# Shaping a nanobody against a bacterial DUF5615 protein

The target is a bacterial DUF5615 domain-containing protein.

Target sequence: MWLLDANMDVHLVRTLNQLGVSCDTAANRGWKALANGELVAAAVAAGFTCLLTRDQLFGESAARALNAFSTFGVVVVDLPQQRWQAYQEHFLAAWGVRPIEPVAGALFHRPQK

Starting nanobody (VHH), numbered sequentially along the chain: QVQLVESGGGLVQAGGSLRLSCAASGITSGINFMGWYRQAPGKERELVAGIFIGSGDIYYADSVKGRFTISRDNAKNTVYLQMNSLKPEDTAVYYCAAFRYLRGPQTYWGQGTQVTVSS

Structure prediction before any mutation:
């Protein structure tokens, strides 16, 4: 199960479900106020294996928690903020070229720069 | 384990039409999306149209809305792209893609079919 950080477009939940990914949002879990390290710890405890975020600095603010949970991956989605239809287009285009494969203990950027 | 075979490409004058087809074979269970990408020389591969298999939701790129229609024959694991009102800027290699989720996401590609639109 993947977790969407509070800054992710909520419409992405449906797209990910259609792509076979079970996911939930930090908002639905009541985790919007957690600092990034606390968010990782809560996600791991709840059985999540991956976090999608737009926070370019997530790794710096969560470094200690990420080191403690080698079974958890973070993906920084670098797609520009756009209306949902354009965002979905770019997400599906990137997915086709290289689908997101979470690697434990790793921070990825998508699309790849 | 999934093979995709495209057909229907060719040379056509601007304003003309072509119909592409893509047949999926092999182990097709778990395919959740089928669609078309295209790549013009010197450009990145871009998504053109697609169908989410479970929901039937259809996606079109803005550049082809109103001109292209994607459809699927569920019984044959085949998707079609009807391309009308073709423009020279539609010239590209068109690739069929299938997404599958089995122990992780996988993408399968066809070999591509050339579409050339002359002015």
């Amino acid at each position: 199960m993947w977790l969407l950080d509070a800054n992710m477009d909520v419409h992405l939940v449906r797209t990910l479900n259609q792509l076979g990914v079970s996911c939930d949002t930090a908002a639905n879990r009541g985790w919007k106020a957690l600092a990034n390290g606390e968010l990782v710890a809560a996600a791991v405890a709840a059985g999540f294996t991956c976090l999608l975020t737009r926070d370019q600095l997530f790794g710096e603010s969560a470094a200690r928690a990420l080191n403690a949970f080698s079974t958890f991956g973070v993906v920084v989605v670098d797609l520009p903020q756009q209306r949902w239809q354009a965002y979905q287009e770019h997400f599906l285009a990137a997915w086709g070229v290289r689908p997101i494969e979470p690697v434990a203990g790793a921070l990825f950027h998508r699309p790849q720069k | 384990q999934v093979q995709l075979v495209e057909s229907g490409g060719g040379l056509v004058q601007a304003g003309g039409s072509l119909r592409l087809s893509c047949a999926a074979s092999g182990i097709t269970s778990g395919i959740n999306f089928m669609g078309w990408y295209r790549q013009a020389p010197g450009k990145e591969r871009e998504l053109v149209a697609g169908i989410f298999i479970g929901s039937g939701d259809i996606y079109y790129a803005d550049s082809v809305k109103g001109r292209f229609t994607i459809s699927r024959d569920n019984a044959k694991n085949t998707v079609y792209l009807q391309m009308n009102s073709l423009k020279p800027e539609d010239t590209a290699v068109y690739y069929c893609a299938a997404f599958r989720y089995l122990r992780g996401p996988q993408t399968y590609w066809g070999q591509g079919t050339q579409v050339t639109v002359s002015s």

Every structure and every effect on binding described here is computed rather than measured.

## CDR3 and CDR2 along the target's helices

The first round makes the mutation T107V in the binder's CDR3, where the threonine rests against target G96. With T107V, the binder is predicted to hold the target more firmly, and the variant becomes the parent sequence, the one that subsequent mutations are made in and compared with. The valine keeps G96 and also reaches target P99. Valine has nearly the shape of threonine, with a methyl in place of the hydroxyl, so the gain probably comes from offering a fully nonpolar side chain to a glycine and proline surface.

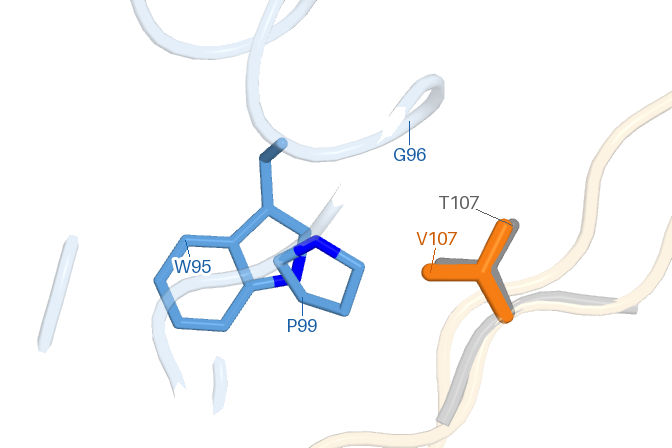
T107V near target W95, G96 and P99, with the old side chain in gray, the new one in orange and target residues in blue. Only one of the repeated predictions is pictured each time, with dashes for its possible hydrogen bonds; the text follows the consensus of the predictions, so the two can differ.

Round 2 tests F52L in CDR2. The binder's phenylalanine lies across target Q18, L19 and L92, bridging helical stretches far apart in sequence. Given F52L, predicted binding drops, and F52 stays. The leucine reaches only Q18. Binder Y37 and S55 pick up contacts, but D57 and W109 lose hydrogen bonds to the target. The smaller side chain seems unable to cover the target's leucines as the ring does.

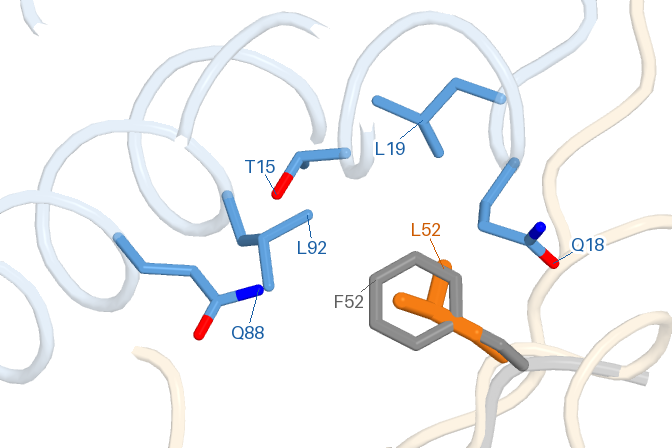
F52L with target T15, Q18, L19, Q88 and L92.

Round 3 makes the same exchange in CDR3, F99L, where the ring touches target L19, W95 and G96. Following F99L, computed binding is reduced, so the parent sequence is unchanged. The leucine retains L19 and W95 but lets go of G96, which binder Y37 now touches. Glycine leaves the helix backbone exposed, and a flat ring may lie against it better than a branched side chain can.

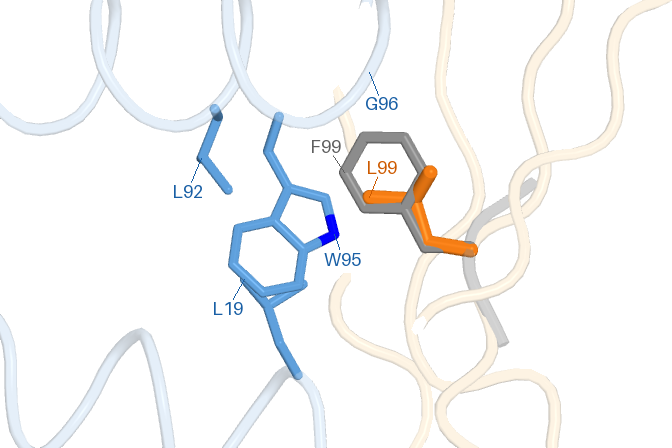
F99L with target L19, L92, W95 and G96.

## Around the target's L19 and the loop that follows

Round 4 introduces N32Y in CDR1. The binder's asparagine sits against target L19 and forms a hydrogen bond to its backbone. The complex with the N32Y variant is predicted to be far less tight than with the parent sequence, and N32 is kept. No reliable binding pose emerges, so there are no new contacts to read. Plausibly, the bulky tyrosine cannot place a hydrogen-bonding group where the short amide does.

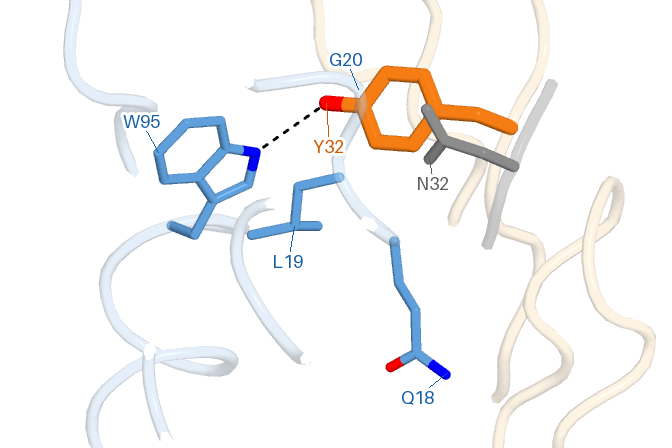
N32Y with target Q18, L19, G20 and W95.

Round 5 tests Y101R in CDR3, where the tyrosine leans on the target's loop residues G20 and V21. With Y101R, the binder is expected to grip the target more firmly, and the mutation joins the parent sequence. The arginine touches the same residues, while binder P105 loses its contact with target W95, so the contacts do not explain the gain. They do suggest that a long, flexible side chain can cover this loop in place of a ring.

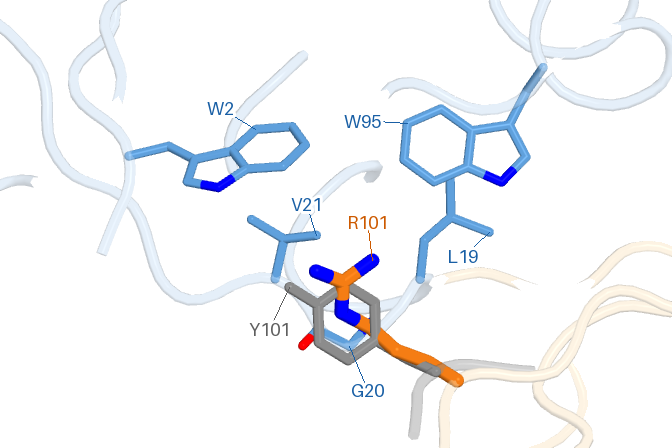
Y101R with target W2, L19, G20, V21 and W95.

## The target's Q85 to L92 helix face

Round 6 makes Y59H in CDR2. The tyrosine contacts target Q85 and E89 and forms a hydrogen bond with E89. Given Y59H, modelled binding rises, and H59 is carried forward alongside V107 and R101. The histidine still touches Q85 and E89, but it now also lies against target Q88 and makes its hydrogen bond there. Binder K65 gives up a hydrogen bond to Q85. The compact polar ring may fit among these glutamine and glutamate side chains more comfortably than the longer tyrosine.

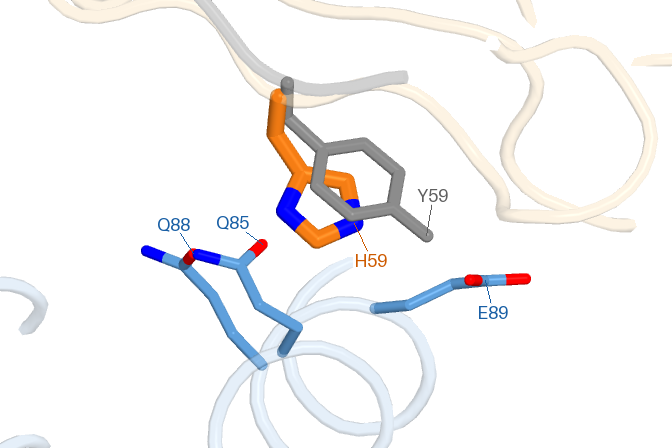
Y59H with target Q85, Q88 and E89.

Round 7 tests F33Y in CDR1, adding a hydroxyl to a ring that rests on target L92. Following F33Y, predicted binding is essentially unaltered, and the parent sequence keeps F33. The tyrosine touches L19 as well as L92. Meanwhile binder H59 gains target L92 but loses Q85 and Q88, including the hydrogen bond. These gains and losses may roughly cancel.

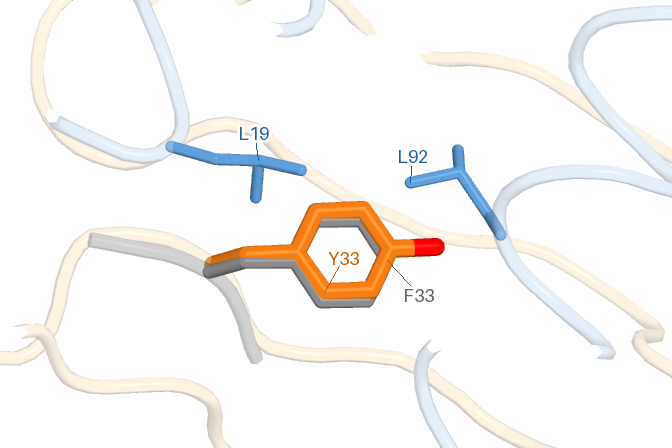
F33Y with target L19 and L92.

Round 8 replaces the same ring on L92 with a flexible chain, F33M. The complex with the F33M variant is computed to be less tight than with the parent sequence, so the mutation is dropped. Methionine touches both L19 and L92, just as tyrosine does, and the contacts alone do not account for the difference. A rigid ring may fill the space better, or hold CDR1 in shape.

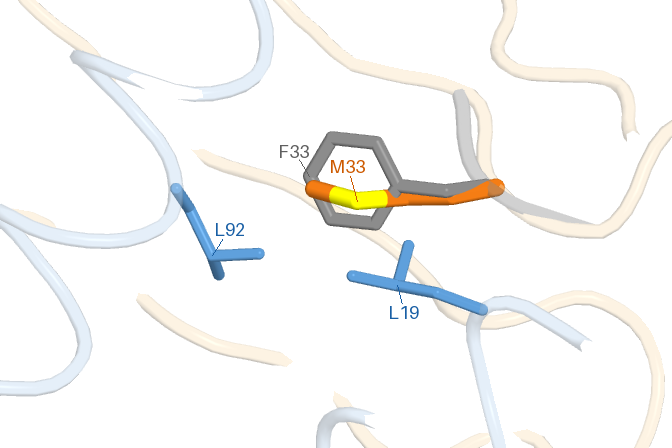
F33M with target L19 and L92.

## CDR1 and CDR2 facing the target's L19 and L92

Round 9 tests N32G, removing the side chain that touches target L19 and bonds to its backbone. With N32G, the binder is predicted to hold the target far less firmly, and N32 remains. The glycine only grazes target Q18. Since a much larger residue and a much smaller one both do badly, the position appears to depend on the reach and hydrogen bonding of the asparagine amide.

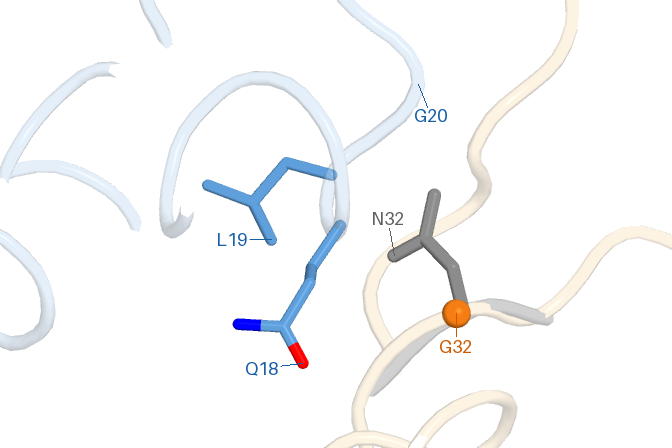
N32G with target Q18, L19 and G20.

Round 10 makes F52N, putting a small polar group in place of the ring that spans target Q18, L19 and L92. Given F52N, computed binding drops steeply, and the variant is set aside. It yields no dependable pose. Asparagine offers neither the area nor the nonpolar character that the target's leucines probably require.

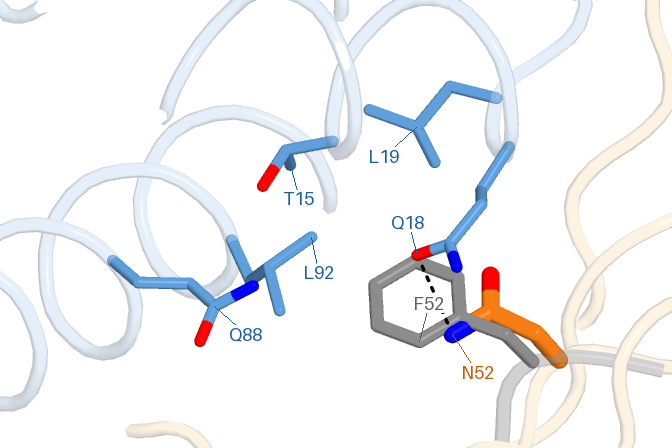
F52N with target T15, Q18, L19, Q88 and L92.

Round 11 tests F33P, again at the binder residue resting on target L92. Following F33P, predicted binding is greatly reduced, and F33 stays. The placement of this variant on the target is uncertain. Proline removes the aromatic ring, restricts the backbone and lacks an amide hydrogen, so both lost packing and a distorted CDR1 are possible causes.

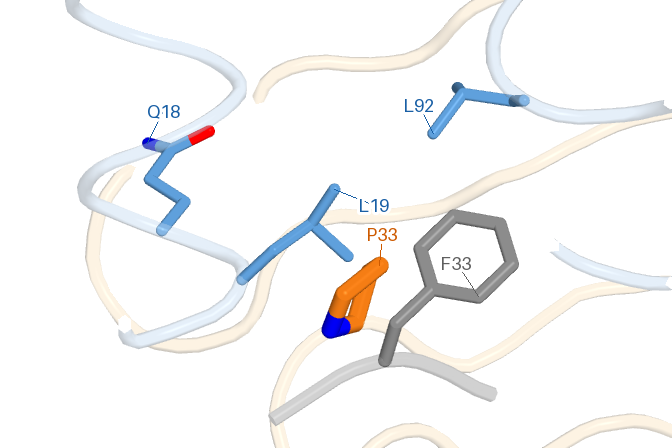
F33P with target Q18, L19 and L92.

Round 12 enlarges the ring facing L92 with F33W. The complex with the F33W variant is expected to be much less tight than with the parent sequence, which stays as it is. The tryptophan touches target L19 and L92, and other contacts shift. Binder H59 trades Q85 for L92, binder F99 trades G96 for the target's P99, and binder R101 leaves G20 and forms a salt bridge with the target's E101.

This rearrangement suggests that tryptophan is too large and pushes its neighbors out of position. A new salt bridge is thus no guarantee of a better prediction. Across the variants at position 33, a single six-membered aromatic ring seems the best fit.

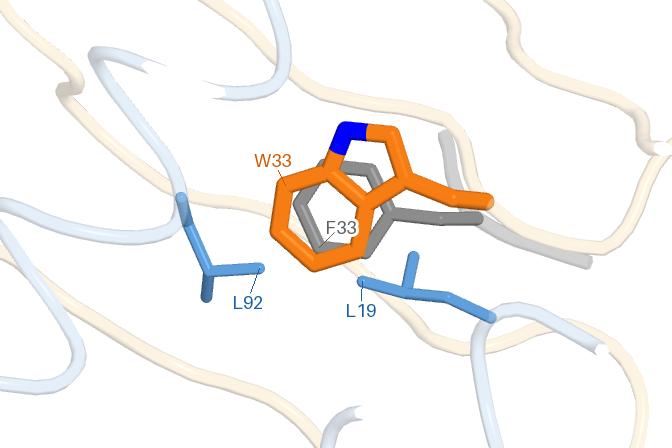
F33W with target L19 and L92.

Round 13 repeats F52L, now in a parent sequence that carries R101 and H59, with the phenylalanine still spanning target Q18, L19 and L92. With F52L, the modelled binder holds the target far less firmly, and the mutation is again discarded. This time the leucine touches Q18 and L19, but it still misses L92, and binder H59 loses target Q85. The penalty is larger than in round 2, a sign that the cost of a mutation can depend on the surrounding sequence.

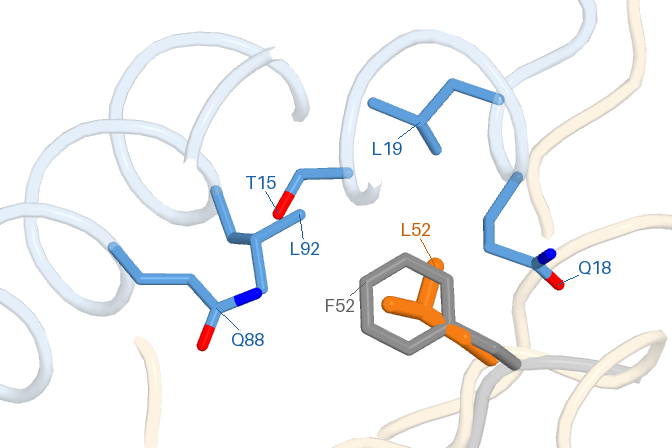
F52L with target T15, Q18, L19, Q88 and L92.

Round 14 tries F52I at the same contact with Q18, L19 and L92. Given F52I, predicted binding falls sharply, and F52 is retained. No trustworthy pose is found. Isoleucine is strongly hydrophobic, but it branches close to the backbone and has less reach than phenylalanine. Together with the leucine results, this implies that nonpolar character is insufficient without the size and shape of the ring.

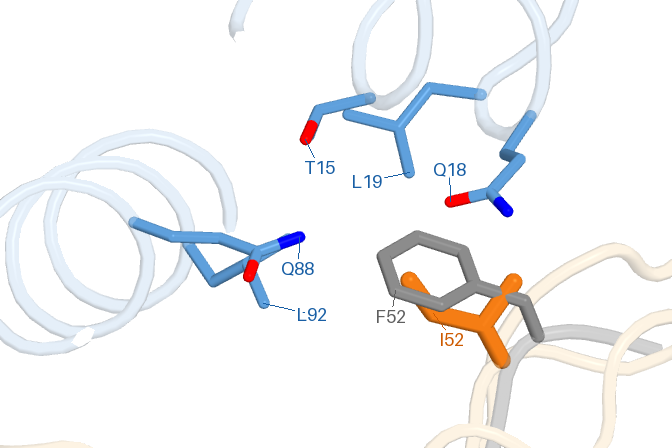
F52I with target T15, Q18, L19, Q88 and L92.

## CDR2 and the target's polar side chains

Round 15 makes D57T in CDR2. The aspartate forms a salt bridge with target R14 and a hydrogen bond with Q18. Following D57T, computed binding is reduced, so D57 stays. The threonine forms hydrogen bonds with both R14 and Q18, but it is neutral and cannot make the salt bridge. Because the partners are unchanged, the lost charge pairing is the likely cause.

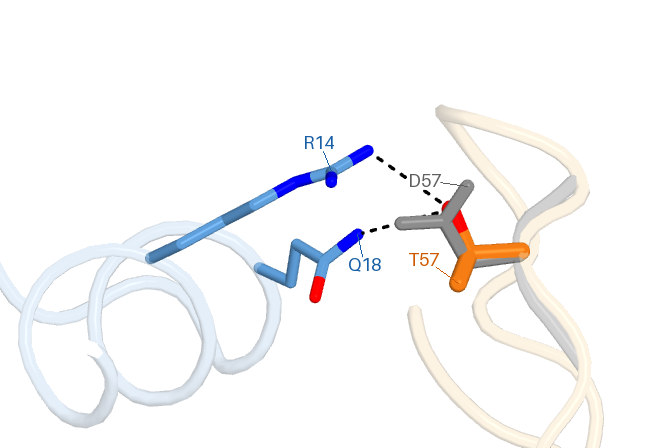
D57T with target R14 and Q18.

Round 16 tests H59K, where the histidine touches target Q85, Q88 and E89 and forms a hydrogen bond with Q88. The complex with the H59K variant is predicted to be about as tight as with the parent sequence, and H59 is kept. The lysine bonds to the backbone of Q85 and lies along Q88, E89 and L92, while binder A61 gains a contact with E89. No salt bridge to E89 appears, despite the positive charge. This helix face seems to accept different polar arrangements about equally well.

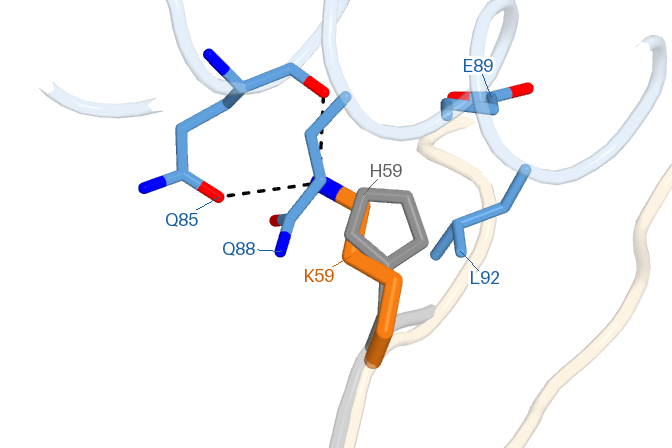
H59K with target Q85, Q88, E89 and L92.

Round 17 introduces F52R in place of the ring over target Q18, L19 and L92. With F52R, the binder is expected to hold the target much less firmly, and the parent sequence stands. The variant has no convincing pose. Arginine has length, but it would probably bring a charge against the target's leucines while removing the nonpolar ring that covers them.

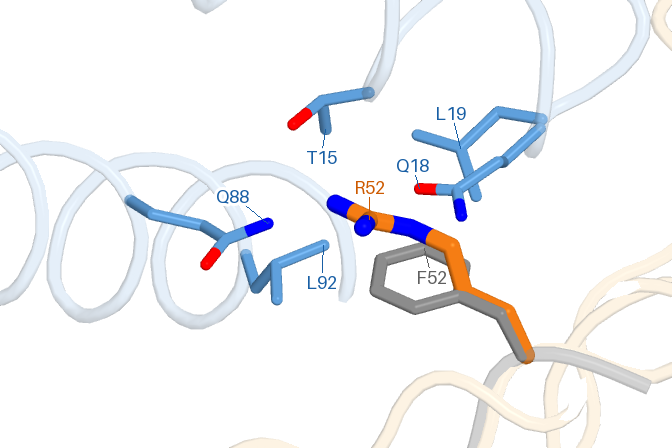
F52R, with the variant laid onto the earlier design's pose, beside target T15, Q18, L19, Q88 and L92.

## The whole interface

The best design carries T107V, Y101R and Y59H. It is predicted to bind far better than the starting nanobody, and its interface is modelled with confidence.

Final sequence: QVQLVESGGGLVQAGGSLRLSCAASGITSGINFMGWYRQAPGKERELVAGIFIGSGDIHYADSVKGRFTISRDNAKNTVYLQMNSLKPEDTAVYYCAAFRRLRGPQVYWGQGTQVTVSS

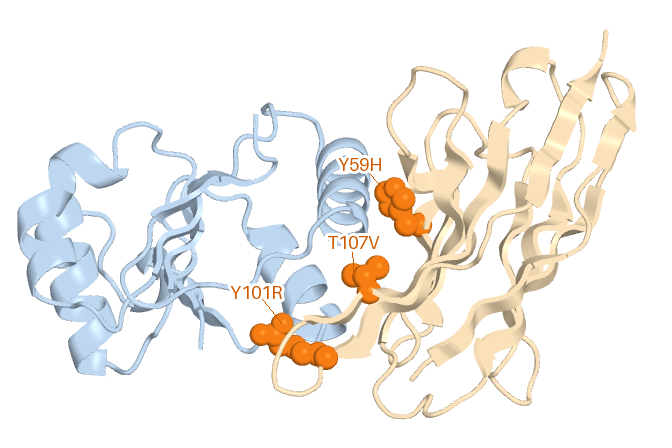
The whole final complex, with the target in pale blue, the binder in pale orange and the side chains that differ from the start as orange spheres.

The predictions favor aromatic cover over the target's nonpolar patch of L19, L92, W95 and G96. Binder F52 outperforms every replacement tried, F99 is preferred to leucine, and position 33 suits phenylalanine or tyrosine. Framework residues Y37, L47 and W109 also contact this region, though they are not varied.

Around that patch, the predictions favor specific polar partners: N32 for the backbone of target L19, a negative charge at position 57 for R14, and histidine or lysine at position 59 for the face bearing Q85, Q88 and E89. In CDR3, they favor a small nonpolar valine at 107 against target G96 and P99. They also favor arginine at 101, which lies on target G20 and V21 and, in the final model, forms a hydrogen bond to the G20 backbone.

The changes to avoid, by these predictions, are swapping the rings at 33, 52 or 99 for nonaromatic side chains, crowding position 33 with tryptophan, replacing N32 with something much larger or smaller, and removing the charge from D57.